User: The target is Small protein A (TmRNA-binding).

Target sequence: MRYLFMIVVMLFITGCSSMTKENYDKLHVGMTYTEVRDIFGKANHCDSFIGMRDCMWGDETQYIKIKFVDDKVMLTSSKGLK

Starting antibody Fv, numbered sequentially along each chain: VH: QVQLVQSGAEVKKPGASVKVSCKASGYTFTIIKFHWVRQAPGQGLEWMGEILLINGATNYNEKFNTRVTMTRDTSTSTVYMELSSLRSEDTAVYYCVLALFSLDSSFVQYWGQGTTVTVSS VL: DIQLTQSPSFLSASVGDRVTITCSASTSVEYSEWYQQKPGKAPKLLIYTTSNLYSGVPSRFSGSGSGTEFTLTISSLQPEDFATYYCHQYINNLSTFGQGTKLEIK

In silico complex, binder last:
Amino acid sequence: MRYLFMIVVMLFITGCSSMTKENYDKLHVGMTYTEVRDIFGKANHCDSFIGMRDCMWGDETQYIKIKFVDDKVMLTSSKGLK
Amino acid sequence: QVQLVQSGAEVKKPGASVKVSCKASGYTFTIIKFHWVRQAPGQGLEWMGEILLINGATNYNEKFNTRVTMTRDTSTSTVYMELSSLRSEDTAVYYCVLALFSLDSSFVQYWGQGTTVTVSS
Amino acid sequence: DIQLTQSPSFLSASVGDRVTITCSASTSVEYSEWYQQKPGKAPKLLIYTTSNLYSGVPSRFSGSGSGTEFTLTISSLQPEDFATYYCHQYINNLSTFGQGTKLEIK
């Protein structure tokens, strides 16, 4: 399990080259979802609520989370990026 | 606790204007959007527009675009909706609606108690 | 502009029944929301992002759909569920409500 978990993490990091600290640092307030998608691909999950959208790339151990208002980035956070 | 308190009922003649206020209290600041929704007697819900509290940016339903103005006063946590050139068809209950993000990805919504506006000759 | 048509507009049902309300959009949309309103009261949010229960909403409520067709289901009606239900869409900075479905006791 531990050995398999490390392999999955390494394959995930290798297969998700877009989820890097360098790419995360390209995010800024005012970017659209489409501009973010051009960097990271389609979000794994988004919740929408009357012009507000909360999107996540990755999983609970390695993620990028972005809050949009009127299709504009307003807040970002991340975990586990290299 | 978040509370939304709206201004009192209004009776207006056709051609007049009405300005309804909505005061929010009891929230910790995050990203906050206000909407205005009205409901004519016996009818469904109709969205009028929205205002983003932090910068005052607005989006209006095209039906009202020439007659509605939404503003805010961040110092009193109050938003306003003004509807001009009133017609009898504008008789309705007007609701303010608060929407916000919490920091933990929860969405939160609150509705004001409603303001009855009656337009009659 | 997006038009939302709810079906049925009026529904009579008994406590314990399973009820499904449909919302049809004139164009494809990503998500829907559902609201409950009782006479003389402001609407209450039930469902957001098509299928997420809002805080405090009983699990007998569920939402589903995609594209142009969305549904609200109540798996076993309770006395407090008799109300008017609205679907709602928000796209391109525009909000639209369906015409409503009045659910009454049989």

All structures and binding outcomes here come from prediction, not measurement.

What happens with heavy F101L plus heavy F107P? Phe101 touches target Met52, Arg53 and Lys67, and Phe107 lies against target Asp47, Phe49 and Met52.

Expert: This mutant is predicted to bind worse than the starting design, which remains the reference. Leu101 keeps target Met52 and Lys67, while Pro107 reaches only target Phe49. The heavy Ser102 backbone gains a hydrogen bond to target Lys67. Lost aromatic surface or a proline-constrained loop could be responsible, but the pair cannot separate the replacements.

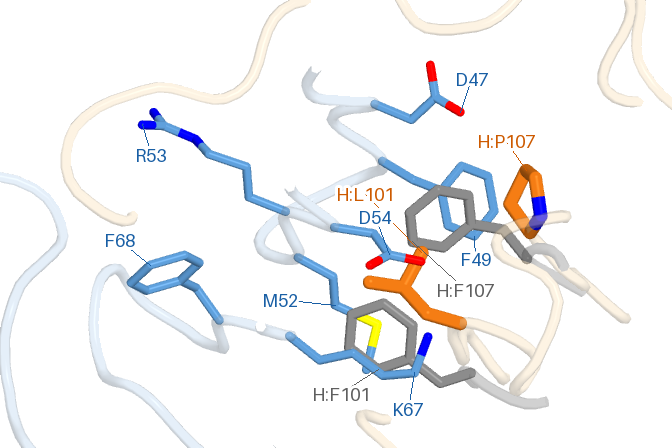
Heavy F101L and F107P near target Asp47, Phe49, Met52, Arg53 and Lys67, with old side chains gray, new ones orange and target residues blue. These views use one predicted model apiece and draw its polar contacts as dashes; the text follows the consensus of the predictions, so the two can differ.

User: What about light E30H? Glu30 forms a salt bridge with target Arg53.

Expert: The replacement is predicted to impair binding, so Glu30 stays. His30 finds no lasting contact. Being mostly neutral, histidine probably complements the arginine less well than an acid does.

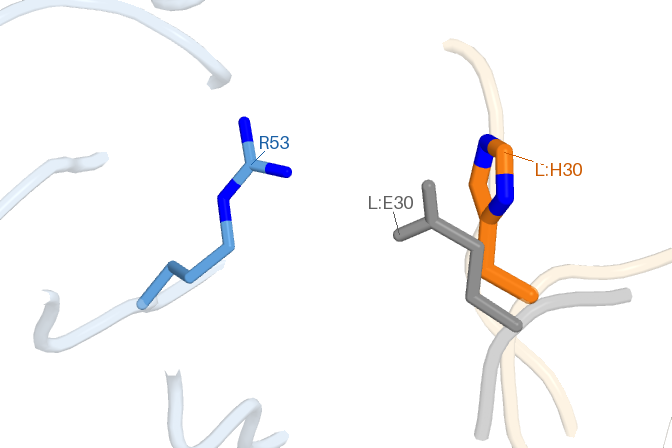
Light E30H beside target Arg53.

User: Heavy Phe29 has no stable contact with the target. How does F29S fare?

Expert: It is predicted to bind better and becomes the reference. Ser29 makes no stable contact either, and the salt bridge between light Glu30 and target Arg53 disappears, so the contacts do not explain the gain. The effect may be indirect, through the shape of heavy CDR1.

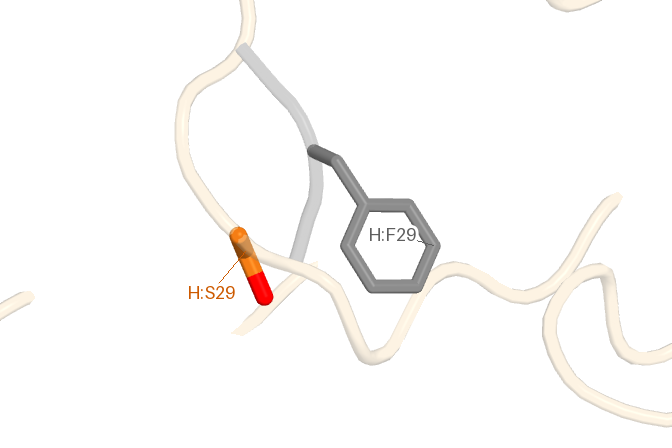
Heavy F29S, with no target residue close enough to draw.

User: And light T49N? Thr49 hydrogen-bonds to the backbone of target Ser48.

Expert: This mutant is superior by the score and takes over as the reference. Asn49 keeps that bond, adds one to target Asp47 and rests against both residues. Its amide reaches farther than threonine's hydroxyl, which likely suits this polar strand.

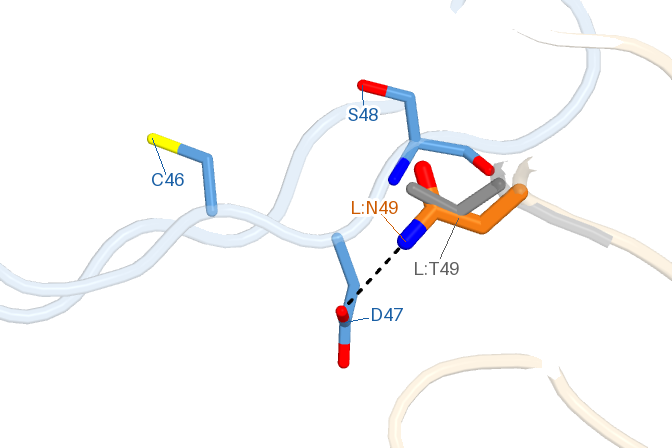
Light T49N beside target Cys46, Asp47 and Ser48.

User: Heavy Ile31 touches target Met74, and heavy Leu52 touches target Val69. What do I31L and L52V do together?

Expert: They are predicted to impair binding, and neither is kept. Leu31 meets target Lys67, Met74 and Leu75, and Val52 still reaches target Val69. However, light Tyr31 loses its hydrogen bond to the backbone of target Gly51. Side-chain shape may matter more here than broader contact, though neither replacement is isolated.

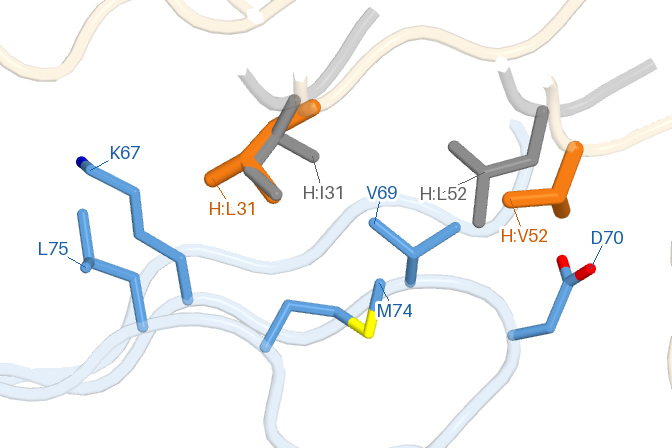
Heavy I31L and L52V near target Lys67, Val69, Met74 and Leu75.

User: What does light E33F do? Glu33 sits against target Phe49.

Expert: The mutant is predicted to bind far worse, leaving the reference unchanged. Phe33 touches target Ser48 and Phe49, and light His88 meets target Ile50. But heavy Lys33 loses its backbone hydrogen bond with target Ile50, heavy Ala99 leaves that residue too, and heavy Ile31 leaves target Met74. The ring probably pushes the target out of its seat against the heavy chain.

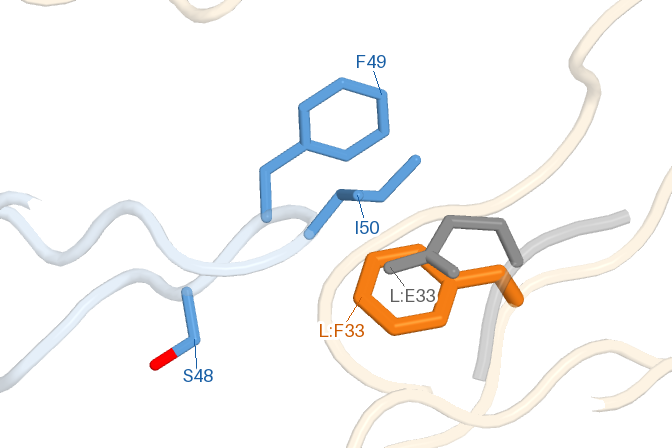
Light E33F beside target Ser48, Phe49 and Ile50.

User: How about heavy H35F with heavy A99Q? Both original residues contact target Ile50, and Ala99 also touches target Phe49.

Expert: The pair is inferior by the score and is dropped. Phe35 still meets target Ile50. Gln99 hydrogen-bonds to the backbone of target Phe49 and Ile50 and lies against Phe49 and Met52. Heavy Ser105 gains a bond to target Asp54 and light His88 reaches target Ile50, but light Tyr31 loses its bond to target Gly51. Enlarging both residues may crowd this pocket.

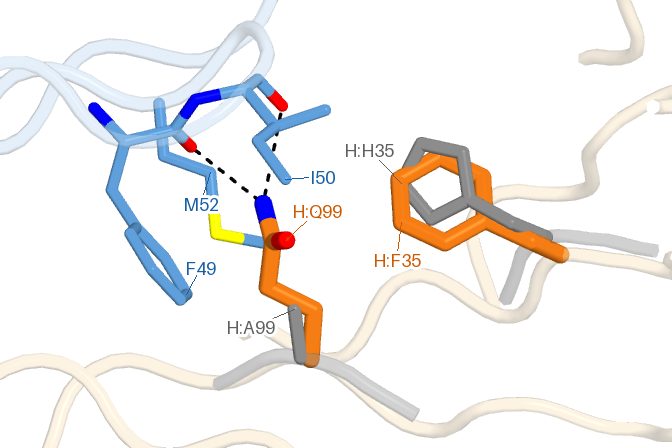
Heavy H35F and A99Q around target Phe49, Ile50 and Met52.

User: Heavy Glu50 lies near target Asp70, another negative charge. What comes of E50N?

Expert: Predicted binding is about the same, so the reference keeps Glu50. Asn50 removes the like-charge pairing but has no persistent target contact. Perhaps the repulsion costs little because heavy Lys33 offers target Asp70 a positive partner.

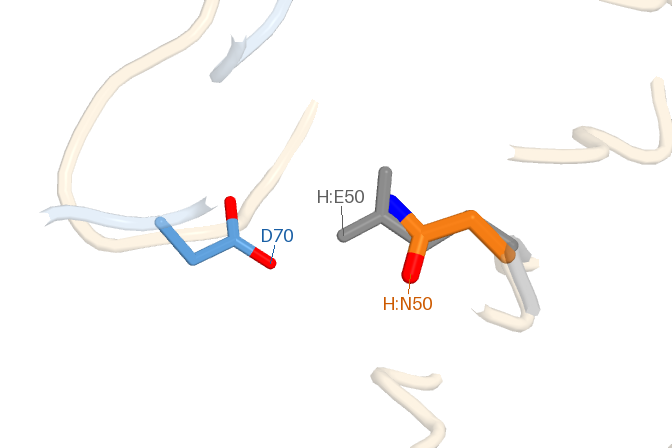
Heavy E50N near target Asp70.

User: What if heavy F101L is paired with heavy T58I? Phe101 now touches target Met52, Arg53, Asp54, Lys67 and Val69, while Thr58 has no regular contact.

Expert: This combination is predicted to improve binding, and both replacements enter the reference. Ile58 stays off the target, and Leu101 retains target Met52, Asp54 and Lys67. Heavy Ile31 gains target Met52, the heavy Leu103 backbone hydrogen-bonds to target Lys67, and heavy Ser105 bonds to target Asp54. The smaller leucine may let the loops settle closer, although Ile58 could contribute indirectly. This also hints that proline was the trouble in the first mutant.

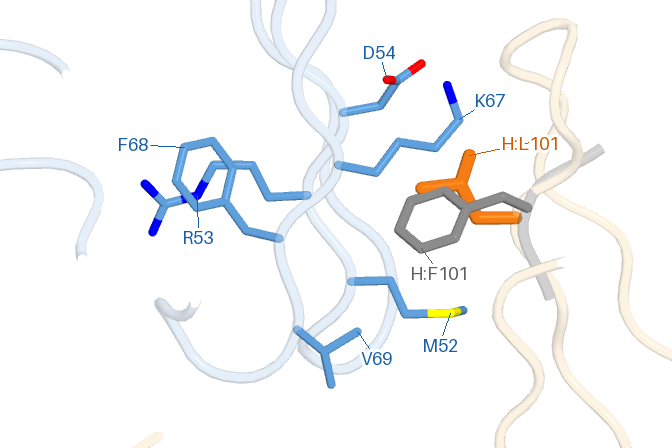
Heavy F101L near target Met52, Arg53, Asp54, Lys67 and Val69.

User: And light E33Y, where Glu33 still touches target Phe49?

Expert: Tyrosine is predicted to bind worse, so Glu33 remains. Tyr33 contacts target Phe49 and Ile50 and hydrogen-bonds to the latter's backbone. Light His88 also gains target Ile50, but heavy Lys33, His35 and Ala99 all lose it. As with phenylalanine, the ring seems to draw that residue away from the heavy chain.

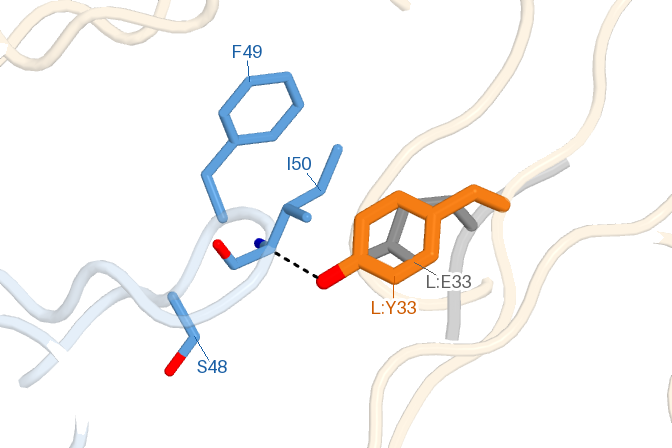
Light E33Y beside target Ser48, Phe49 and Ile50.

User: Consider heavy F107R with light N49S. Phe107 covers target Asp47, Ser48, Phe49, Met52 and Asp54. Asn49 hydrogen-bonds to target Asp47 and the Ser48 backbone.

Expert: By the score this mutant is inferior, and the reference stands. Arg107 forms salt bridges with target Asp47 and Asp54 and still touches Phe49, while Ser49 preserves asparagine's bonds. Heavy Ser105 gains a bond to target Lys67. Target Ile50 trades heavy Lys33 and Ala99 for light Glu33, and Ala99 also loses target Phe49. Charge pairing probably fails to make up for the ring's packing, but serine may share the blame.

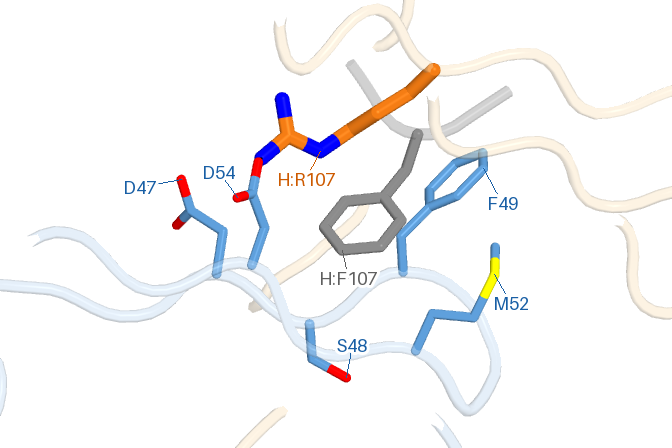
Heavy F107R among target Asp47, Ser48, Phe49, Met52 and Asp54.

User: What about heavy I31D plus heavy L103Y? Ile31 nestles against target Met52, Lys67, Val69 and Leu75, and the Leu103 backbone bonds to target Lys67.

Expert: They are predicted to impair binding greatly, and neither carries forward. Asp31 touches only target Met74, and Tyr103 just grazes target Lys67. Heavy Asn59 loses its hydrogen bond to target Asp70, while heavy Ala99 and light Tyr31 lose target Phe49. A charge on this largely hydrophobic patch is a plausible cause, as is the lost backbone bond.

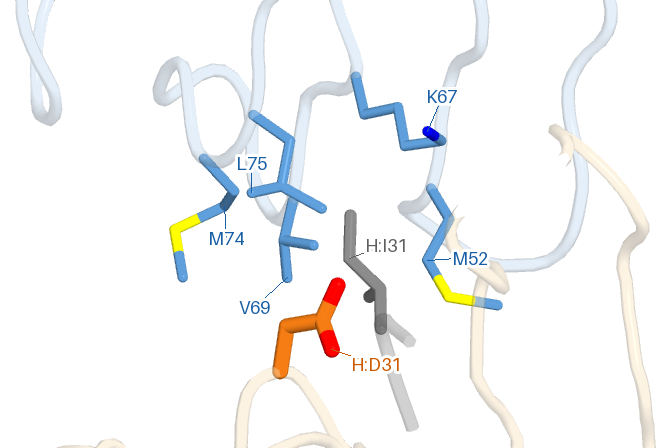
Heavy I31D near target Met52, Lys67, Val69, Met74 and Leu75.

User: Light Tyr48, in the framework, leans on target Phe49. How does Y48L compare?

Expert: It is about level by the score, and Tyr48 is retained. Leu48 still touches target Phe49, although heavy Ala99 loses that residue and heavy Phe107 loses target Asp54. Hydrophobic contact seems sufficient here, with or without a ring.

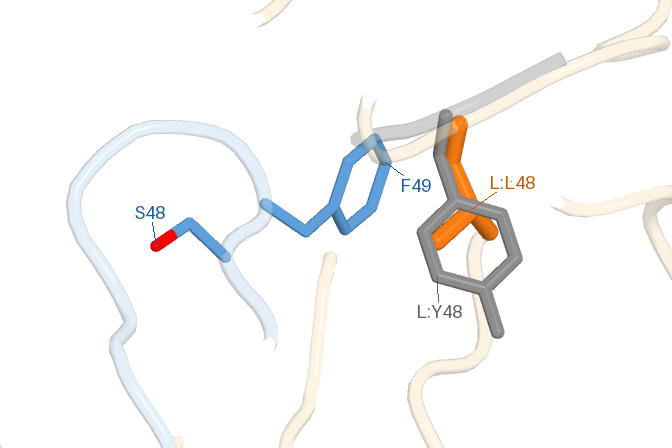
Light Y48L beside target Ser48 and Phe49.

User: Light Glu30 now only brushes target Arg53. What happens with E30K?

Expert: Binding is predicted to be far worse, so the reference is unchanged. Lys30 has no lasting contact, and the antibody adopts a different pose. Repulsion from target Arg53 is a possible cause. Together with the histidine result, this suggests that an acid suits the position even without a firm salt bridge.

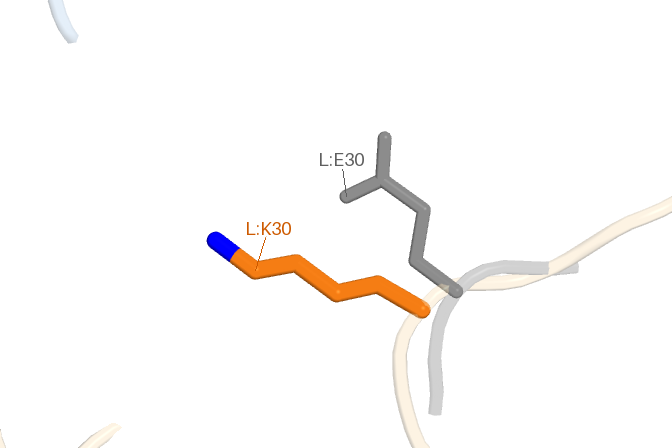
Light E30K, with the old binder laid onto the new pose and no target residue close enough to draw.

User: And heavy L52F with light N49W? Leu52 touches target Val69, and Asn49 bonds to target Asp47 and the Ser48 backbone.

Expert: This mutant is predicted to bind much worse and is set aside. Phe52 contacts target Val69 and Met74. Trp49 lies along target Cys46, Asp47 and Ser48, hydrogen-bonding to the Cys46 backbone and Asp47. Meanwhile, light Tyr31 loses target Phe49 and its bond to Gly51, and heavy Phe107 loses target Asp54. Either large ring, or both, may wedge the surfaces apart.

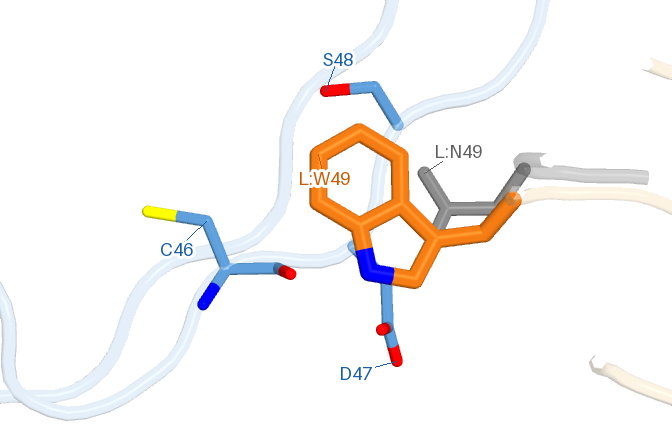
Light N49W beside target Cys46, Asp47 and Ser48.

User: Which design comes out best overall?

Expert: The one carrying heavy F29S, T58I and F101L with light T49N, which is predicted to bind far better than the start.

Its sequence: VH: QVQLVQSGAEVKKPGASVKVSCKASGYTSTIIKFHWVRQAPGQGLEWMGEILLINGAINYNEKFNTRVTMTRDTSTSTVYMELSSLRSEDTAVYYCVLALLSLDSSFVQYWGQGTTVTVSS VL: DIQLTQSPSFLSASVGDRVTITCSASTSVEYSEWYQQKPGKAPKLLIYNTSNLYSGVPSRFSGSGSGTEFTLTISSLQPEDFATYYCHQYINNLSTFGQGTKLEIK

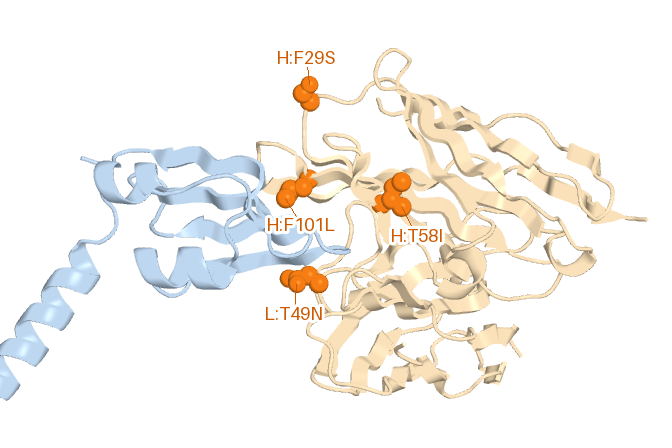
The final complex, with the target pale blue, the binder pale orange and side chains that differ from the start as orange spheres.

User: What does this target want from a binder?

Expert: The predictions favor a close fit around target Phe49 and Ile50, supplied by heavy His35, Ala99 and Phe107 and light Tyr31, Glu33 and Tyr90. They favor hydrophobic side chains at heavy 31, 52 and 101, facing target Met52, Lys67, Val69 and Leu75, and tolerate tyrosine or leucine at light 48.

Polar contacts surround this core. Asparagine at light 49 suits target Asp47 and Ser48, and an acid at light 30 suits target Arg53. Heavy Lys33, heavy Asn59 and light Tyr90 engage target Asp70, while heavy Ser105 and the Leu103 backbone hold target Asp54 and Lys67. Positions without contact can matter too, as heavy Ser29 shows.

The predictions argue against aromatic rings at light 33 and histidine or lysine at light 30. With less certainty, since these came in pairs, they disfavor proline or arginine at heavy 107, aspartate at heavy 31, tyrosine at heavy 103, and added bulk at heavy 35, 52 and 99 or light 49. New contacts tend not to pay when they displace those around target Phe49, Ile50 and Gly51.